Target, small ribosomal subunit protein uS8 from Candidatus Levybacteria: MHSVSDCIIRIKNACASRRQDVVLPVTRMNKQICEVLMRQGFLVGYKKETVLGKKVFQAEIKRVRRVAAFTDVVLYSKPSLRIYVGLNDFKKVLRGKGSAIISTSKGVMTVEEAKKKGVGGELLFKVW

Starting nanobody, numbered sequentially rather than by an antibody scheme: EVQLVESGGGLVQAGGSLRLSCVASGISLRNSMLAWYRQPPGNERDWVATIDPTRTFYADSVKGRFTVSRDNAKNTLYLQMNSLEPEDTATYYCWDNDHKIWGQGTLVTVSS

Modelled complex:
Amino acid sequence: MHSVSDCIIRIKNACASRRQDVVLPVTRMNKQICEVLMRQGFLVGYKKETVLGKKVFQAEIKRVRRVAAFTDVVLYSKPSLRIYVGLNDFKKVLRGKGSAIISTSKGVMTVEEAKKKGVGGELLFKVW
Amino acid sequence: EVQLVESGGGLVQAGGSLRLSCVASGISLRNSMLAWYRQPPGNERDWVATIDPTRTFYADSVKGRFTVSRDNAKNTLYLQMNSLEPEDTATYYCWDNDHKIWGQGTLVTVSS
């Protein structure tokens, strides 16, 4: 399972099940995904916990009037097909609703943030 | 015209304390989800703390040492930093999630 897909699908499922939080593997990628989702208002914070002898991130879901701010996700890059976008592609990627998330040499960020930094990268998913 | 301005950074010895301020103009911070981030020299910007709207959350590395708060009357977000360590050296940025705006940053240097 692609670790990015696993992370964002766990978040989607936790939101659908009306959970307050979600448990994620402790990885640098998952930390960066949590932080971009916090900047976008889908998560409030995260912390390391130990559950059954295993370290995990426990991330708290942002809710507005008891409804999760997170609605849905569309996945792009997969292990069998990595999708890379450059600055020329951003206009197409920015169309429509949601925040497009990209992995760059400067970290995981939104495509808007990547545009301001002048970097391209691997298009991961779009969330709304 | 919307602006966030951080202040209170500087040079401090390990074990010391600093209080950072982030003053907003052109917008109200009331009821916003607000956060502090920091960027160590040569590294990525890391999350430090969140307040939303009254609940607080902290990164593991600062829990128990840092306190985030807001003063709605002064339209100001604060970060009280105690028991500072050299690893806390970074440029600190405030973030207003509701208005999607960053401050310009204030440098904190912790010497050993």
């Amino acid at each position: 399972m692609h670790s990015v897909s696993d992370c964002i699908i766990r978040i989607k499922n936790a939101c659908a099940s009306r959970r307050q939080d979600v448990v994620l593997p402790v990885t640098r990628m998952n930390k960066q995904i949590c932080e971009v989702l916090m900047r976008q208002g889908f998560l409030v914070g995260y912390k390391k916990e130990t559950v059954l002898g295993k370290k995990v991130f426990q991330a708290e879901i942002k809710r507005v009037r008891r409804v999760a701010a997170f609605t849905d996700v569309v996945l792009y890059s997969k292990p069998s097909l990595r999708i890379y976008v450059g600055l020329n592609d951003f206009k197409k990627v920015l169309r429509g609703k949601g925040s497009a998330i990209i992995s760059t040499s400067k970290g995981v960020m939104t495509v808007e943030e990547a545009k301001k930094k002048g970097v391209g990268g691997e298009l991961l998913f779009k969330v709304w | 015209e919307v602006q966030l301005v951080e202040s209170g950074g500087g040079l401090v010895q390990a074990g010391g304390s600093l209080r950072l301020s982030c003053v907003a103009s052109g917008i109200s911070l009331r009821n916003s989800m607000l956060a502090w981030y920091r960027q160590p020299p040569g590294n990525e910007r890391d999350w430090v703390a969140t307040i939303d709207p009254t609940r607080t959350f902290y990164a593991d590395s600062v829990k128990g040492r840092f306190t985030v708060s807001r003063d709605n009357a002064k339209n100001t977000l604060y970060l009280q930093m105690n028991s500072l360590e050299p690893e806390d050296t970074a440029t600190y940025y405030c973030w207003d999630n509701d208005h999607k705006i960053w401050g310009q940053g204030t440098l904190v240097t912790v010497s050993s």

Every structure here was a computed model of the two proteins together, and every binding outcome was a prediction drawn from such models, not a measurement.

## Trial 1: Asn31Gly

The binder's Asn31, in CDR1, had no steady contact with the target. The predicted verdict on Asn31Gly was a gain, and it entered the working design. Gly31 made no steady contact either, so the contacts did not explain the result. Glycine allows backbone angles that other residues resist, which may have eased the loop.

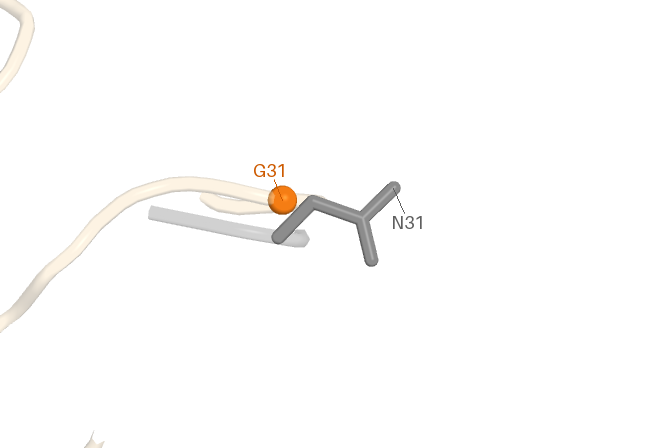
Asn31Gly, with no target residue near enough to draw; close-ups show old side chains in gray, new ones in orange and target residues in blue. In every panel, a dashed line is a polar contact in that particular model; only those that persist from model to model count as bonds in the text.

## Trial 2: Phe57Leu + Asn97Asp

Phe57 in CDR2 rested against target Val44 and Glu60, while Asn97 in CDR3 hydrogen-bonded to the backbone of target Gly41. The sequence containing Phe57Leu + Asn97Asp was predicted to bind far more loosely and was dropped. No reliable binding arrangement emerged. Leucine lacks the flat ring and aspartate lacks the amide hydrogen-bond donor, so either could have been responsible.

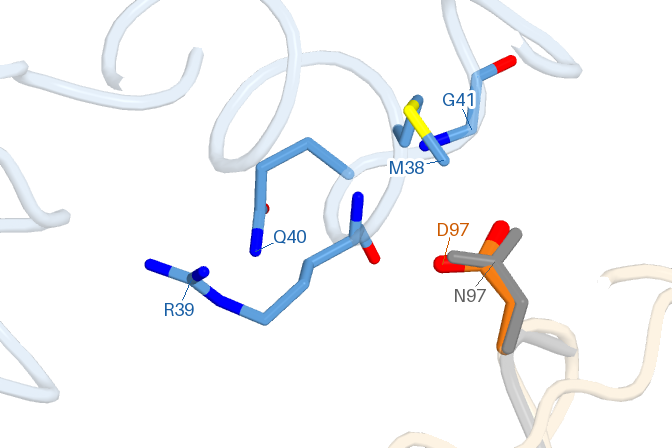
Asn97Asp, laid onto the earlier design's pose, with target Met38, Arg39, Gln40 and Gly41.

## Trial 3: Phe57Val + Lys100Phe

This pair replaced the ring lying on target Val44 and Glu60, along with a CDR3 lysine that hydrogen-bonded to the backbone of target Arg39. Phe57Val + Lys100Phe likely made a much looser binder than the working design, which was retained. The model could not place the variant with confidence. Valine covers less surface and phenylalanine has no polar tip, but the two effects were not separated.

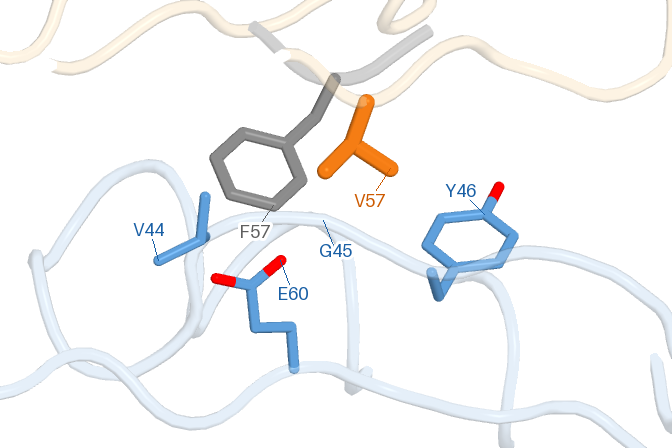
Phe57Val with target Val44, Gly45, Tyr46 and Glu60.

## Trial 4: Met33Phe

Met33 in CDR1 leaned on Val44, in a target strand. For Met33Phe, the computed verdict was a large loss, so methionine stayed. The pose was too uncertain to yield contacts. Perhaps the binder, with its loops as they then stood, could not accommodate a rigid ring in place of a flexible chain.

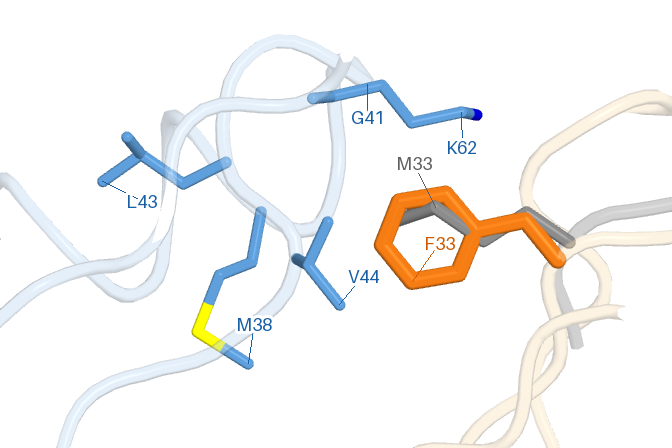
Met33Phe with target Met38, Gly41, Leu43, Val44 and Lys62.

## Trial 5: Pro53Gly + His99Arg

Neither Pro53 in CDR2 nor His99 in CDR3 touched the target consistently. The sequence containing Pro53Gly + His99Arg was predicted to bind about as tightly as the working design and was not adopted. Neither new residue found a steady partner. The binder's Lys100 traded its hydrogen bond to target Arg39 for packing against Gln40, and its Asp52 stopped packing against target Lys62. These shifts apparently mattered little overall.

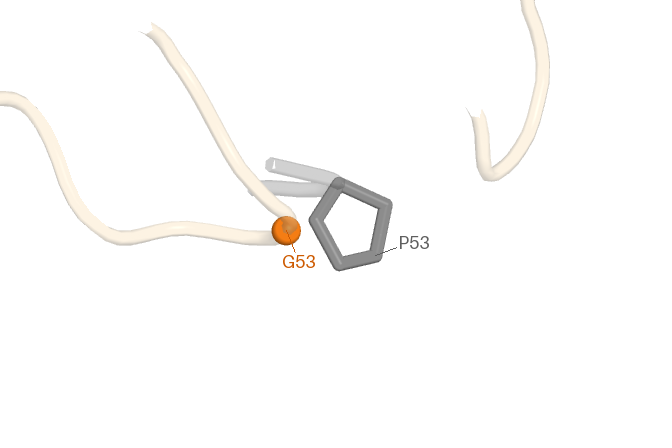
Pro53Gly, with no target residue close enough to draw.

## Trial 6: Asp52Glu + Phe57Tyr

Asp52 in CDR2 lay against target Lys62 and formed a salt bridge with it, and Phe57 covered target Val44 and Glu60. Asp52Glu + Phe57Tyr was expected to make the binder much looser and was set aside. No dependable complex was modeled. Both substitutions were conservative, adding only a methylene and a hydroxyl, which suggested that at least one site had little tolerance for extra length.

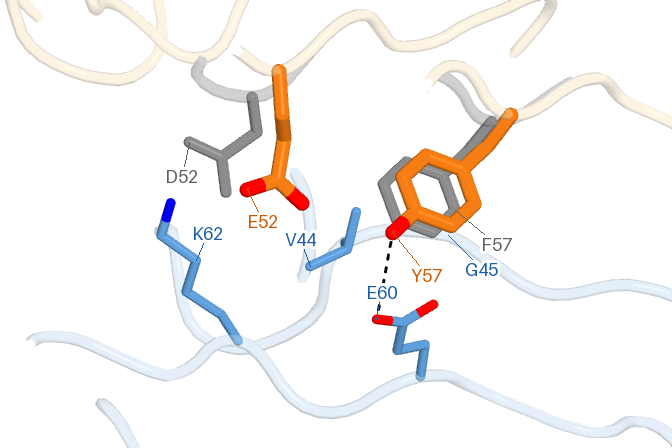
Phe57Tyr and Asp52Glu with target Val44, Gly45, Glu60 and Lys62.

## Trial 7: His99Arg

His99, which lacked a steady target partner, was now changed alone. The predicted verdict on His99Arg was neutral, and the working design kept histidine. Arg99 did not engage the target, but its neighbor Lys100 again exchanged the hydrogen bond to target Arg39 for contact with Gln40. That particular bond therefore seemed replaceable.

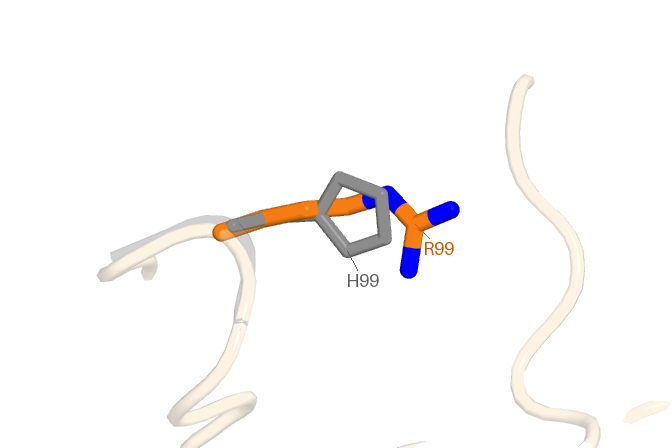
His99Arg, with no target residue within drawing range.

## Trial 8: Asp52Gln + Asn97Trp

Asp52 supplied the negative charge facing target Lys62, and Asn97 bonded to the backbone of target Gly41. The sequence containing Asp52Gln + Asn97Trp bound far more loosely in the prediction and was discarded. Its position on the target remained uncertain. Neutral glutamine cannot form a salt bridge, and tryptophan may have crowded the end of the target's helix; either could account for the loss.

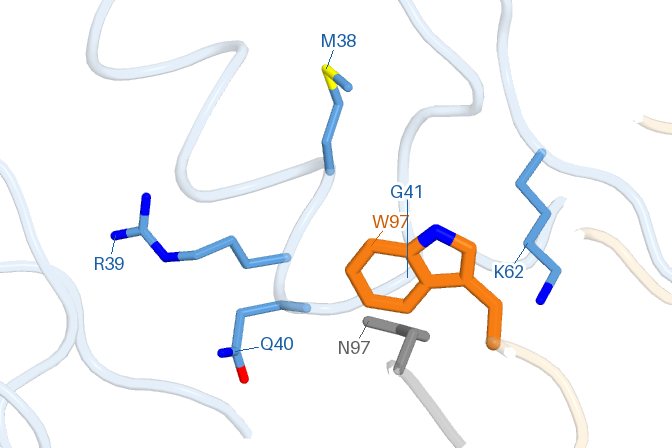
Asn97Trp with target Met38, Arg39, Gln40, Gly41 and Lys62.

## Trial 9: Ser32Lys

Ser32 in CDR1 made no lasting contact with the target. Ser32Lys likely left the binder neither tighter nor looser, and it was not carried forward. Lys32 also stayed clear of the target, so its added length and charge presumably had nothing to act on.

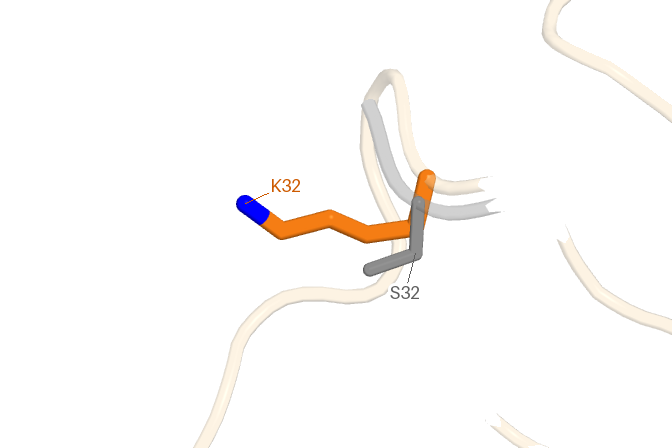
Ser32Lys, with no target residue near enough to show.

## Trial 10: Tyr58Gly

Tyr58 in CDR2 only grazed target Tyr46. Tyr58Gly drew a neutral verdict in the prediction, and tyrosine stayed. Gly58 kept the same faint contact, suggesting that the ring contributed little. Elsewhere, the binder's framework Glu44 gained a salt bridge to target Lys117, with no net predicted benefit.

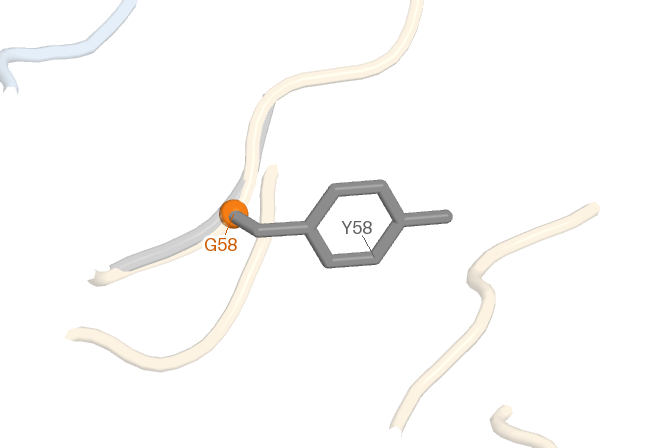
Tyr58Gly, with no target residue close enough to appear.

## Trial 11: Met33Leu + Phe57Asn

Met33 and Phe57 both pressed on target Val44, with Phe57 also reaching target Glu60. The sequence containing Met33Leu + Phe57Asn was predicted to bind far more weakly and was rejected. The modeling settled on no trustworthy pose. A shorter, branched leucine and a small, polar asparagine may together have left the hydrophobic valine poorly covered.

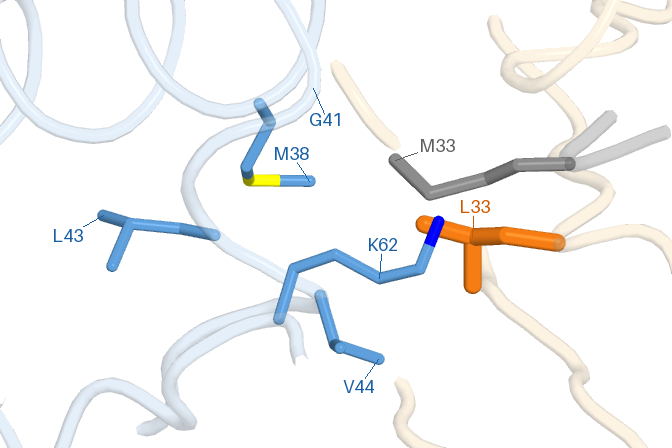
Met33Leu with target Met38, Gly41, Leu43, Val44 and Lys62.

## Trial 12: Met33Phe + Pro53Gly

Met33 contacted target Val44, whereas Pro53 had no steady partner. Met33Phe + Pro53Gly likely made a tighter binder, and both substitutions joined the working design.

Phe33 kept the contact with target Val44 and extended to Gly41 and Lys62 in the neighboring loops. Gly53 made no steady contact. Since Met33Phe alone had brought a large predicted loss, the ring's value depended on its context. Replacing rigid proline with glycine may have let CDR2 adjust around it.

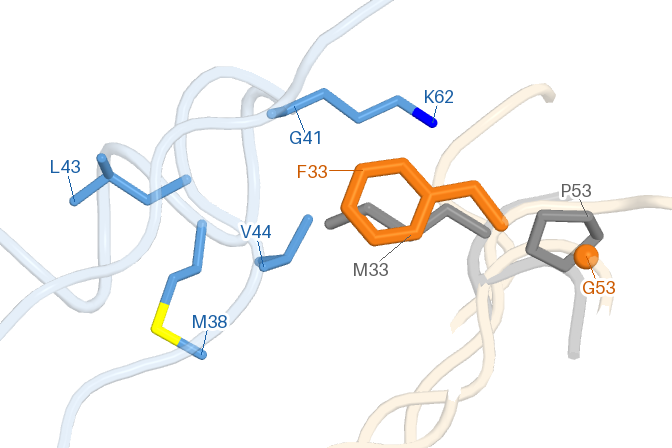
Met33Phe and Pro53Gly with target Met38, Gly41, Leu43, Val44 and Lys62.

## Trial 13: Asp52Glu

Asp52, still packed against and salt-bridged to target Lys62, was changed alone. The computed verdict on Asp52Glu was a large loss, so aspartate remained. Glu52 preserved the salt bridge but not the packing, and the binder's Asn97 lost its hydrogen bond to target Gly41. Charge alone was evidently insufficient. The longer side chain may have shifted the fit, although these modest contact changes did not fully explain so large a drop.

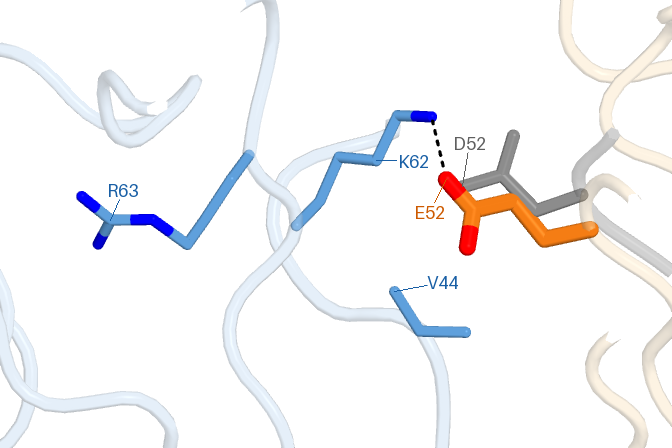
Asp52Glu with target Val44, Lys62 and Arg63.

## Trial 14: Phe57Pro + Asn97Phe

Phe57 lay across target Val44 and Glu60, and Asn97 now hydrogen-bonded to the backbones of both target Met38 and Gly41. The sequence containing Phe57Pro + Asn97Phe was predicted to bind far more loosely and was not kept. Pro57 touched target Val44 and Gly45 but not Glu60, while Phe97 packed against target Met38, Arg39 and Gly41 without the hydrogen bonds. The new packing apparently could not offset the changes at one or both sites.

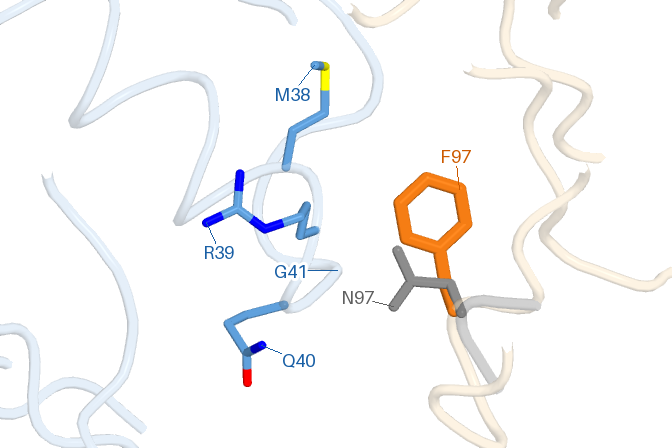
Asn97Phe with target Met38, Arg39, Gln40 and Gly41.

## Trial 15: Thr50Ser + Asn97Phe

Thr50 in CDR2 hydrogen-bonded to the backbone of target Val44, as Asn97 did to Met38 and Gly41. Thr50Ser + Asn97Phe was expected to give a much looser binder, leaving the working design unchanged. No convincing pose was found. Serine retains a hydroxyl, so suspicion fell on the bulky Phe97, shared with the previous trial, though losing threonine's methyl group could also have mattered.

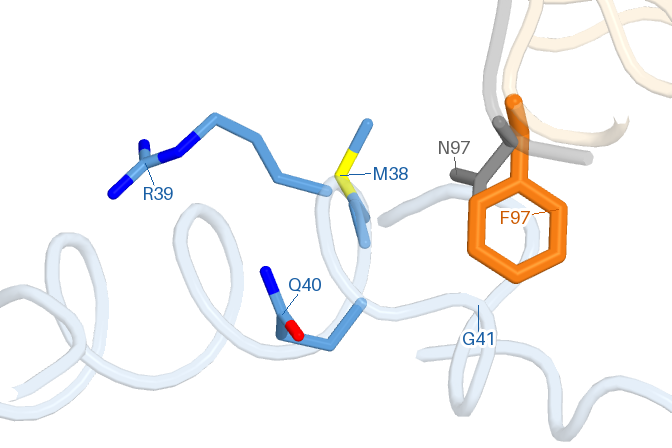
Asn97Phe beside target Met38, Arg39, Gln40 and Gly41.

## Trial 16: Thr50Tyr + Lys100Thr

Thr50 held the backbone of target Val44, and Lys100 by now rested against target Gln40. For Thr50Tyr + Lys100Thr, the predicted verdict was a large loss, and neither was kept. The complex could not be modeled reliably. Tyrosine carries its hydroxyl much farther out, probably too far for the same bond, and threonine at 100 may have fallen short of Gln40.

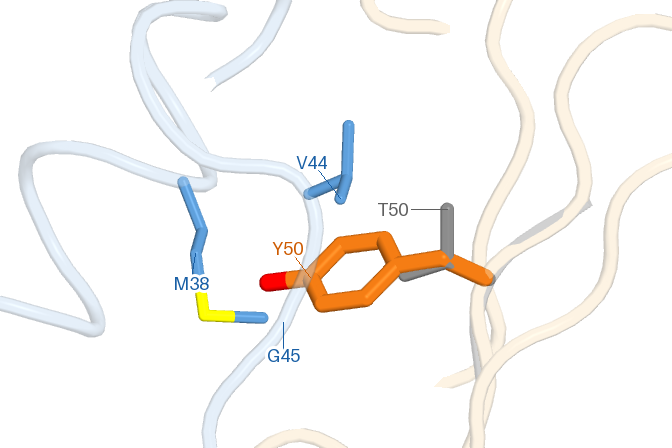
Thr50Tyr, laid onto the earlier design's pose, with target Met38, Val44 and Gly45.

## Trial 17: Asn97Thr + His99Arg

Asn97 bonded to the backbones of target Met38 and Gly41, while His99 had no steady contact. The sequence containing Asn97Thr + His99Arg was predicted to bind more tightly and became the working design.

Thr97 only brushed target Met38, Arg39, Gln40 and Gly41, and Arg99 had no steady partner. The binder's Glu44 gained packing against target Lys106. The asparagine's hydrogen bonds were thus dispensable here, and a small, uncharged residue may simply have fitted well. His99Arg had been neutral in an earlier background, but neither substitution was isolated in this one, and the contacts did not clearly explain the gain.

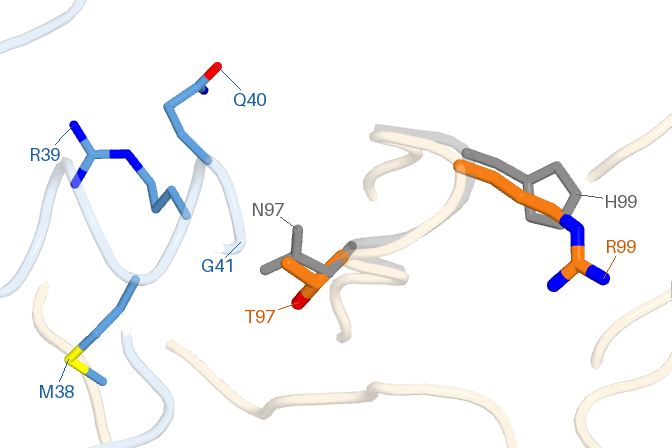
Asn97Thr and His99Arg with target Met38, Arg39, Gln40 and Gly41.

## What the predictions favored

The best design carried Asn31Gly + Met33Phe + Pro53Gly + Asn97Thr + His99Arg. It had a confidently modeled interface and was predicted to bind far better than the starting nanobody.

Final sequence: EVQLVESGGGLVQAGGSLRLSCVASGISLRGSFLAWYRQPPGNERDWVATIDGTRTFYADSVKGRFTVSRDNAKNTLYLQMNSLEPEDTATYYCWDTDRKIWGQGTLVTVSS

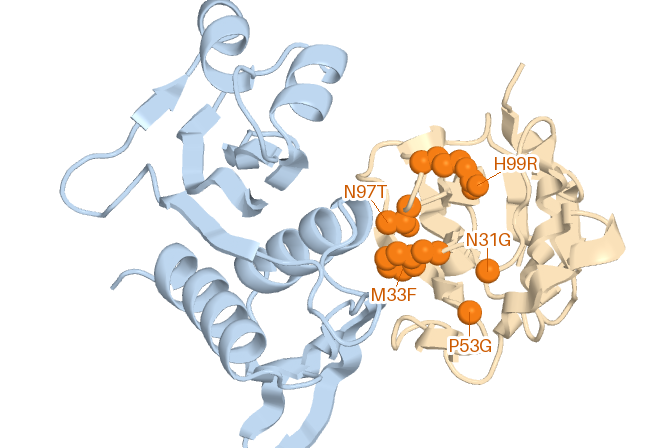
The final complex, with the target in pale blue, the binder in pale orange and side chains that differ from the start as orange spheres.

The predictions favored aromatic cover for target Val44, from the binder's Phe57 and from Phe33 when accompanied by Gly53. They also favored keeping Thr50 bonded to that valine's backbone. Target Lys62 was best met by the short acid Asp52, and target Glu60 paired with the binder's Arg55.

Along the target's helix, the binder's Tyr37, Trp95 and Trp102 surrounded Arg39, its Trp47 covered Glu35 and Met38, and its Lys100 lay against Gln40. Binder Asp46 formed a salt bridge with target Lys31, despite the like charge of target Glu35 nearby. Of these binder residues only Lys100 was varied, so support for the rest came from modeled contacts alone.

Away from direct contact, the models favored glycine at binder position 31 and tolerated the changes tried at 32, 58 and 99. At 97 they favored a small, uncharged polar residue. The clearest things to avoid were lengthening Asp52 and introducing Phe33 while Pro53 remained. Replacing Thr50, Phe57 or Lys100, or putting an aromatic or acidic residue at 97, also always accompanied large predicted losses, though only in paired substitutions that left the blame uncertain.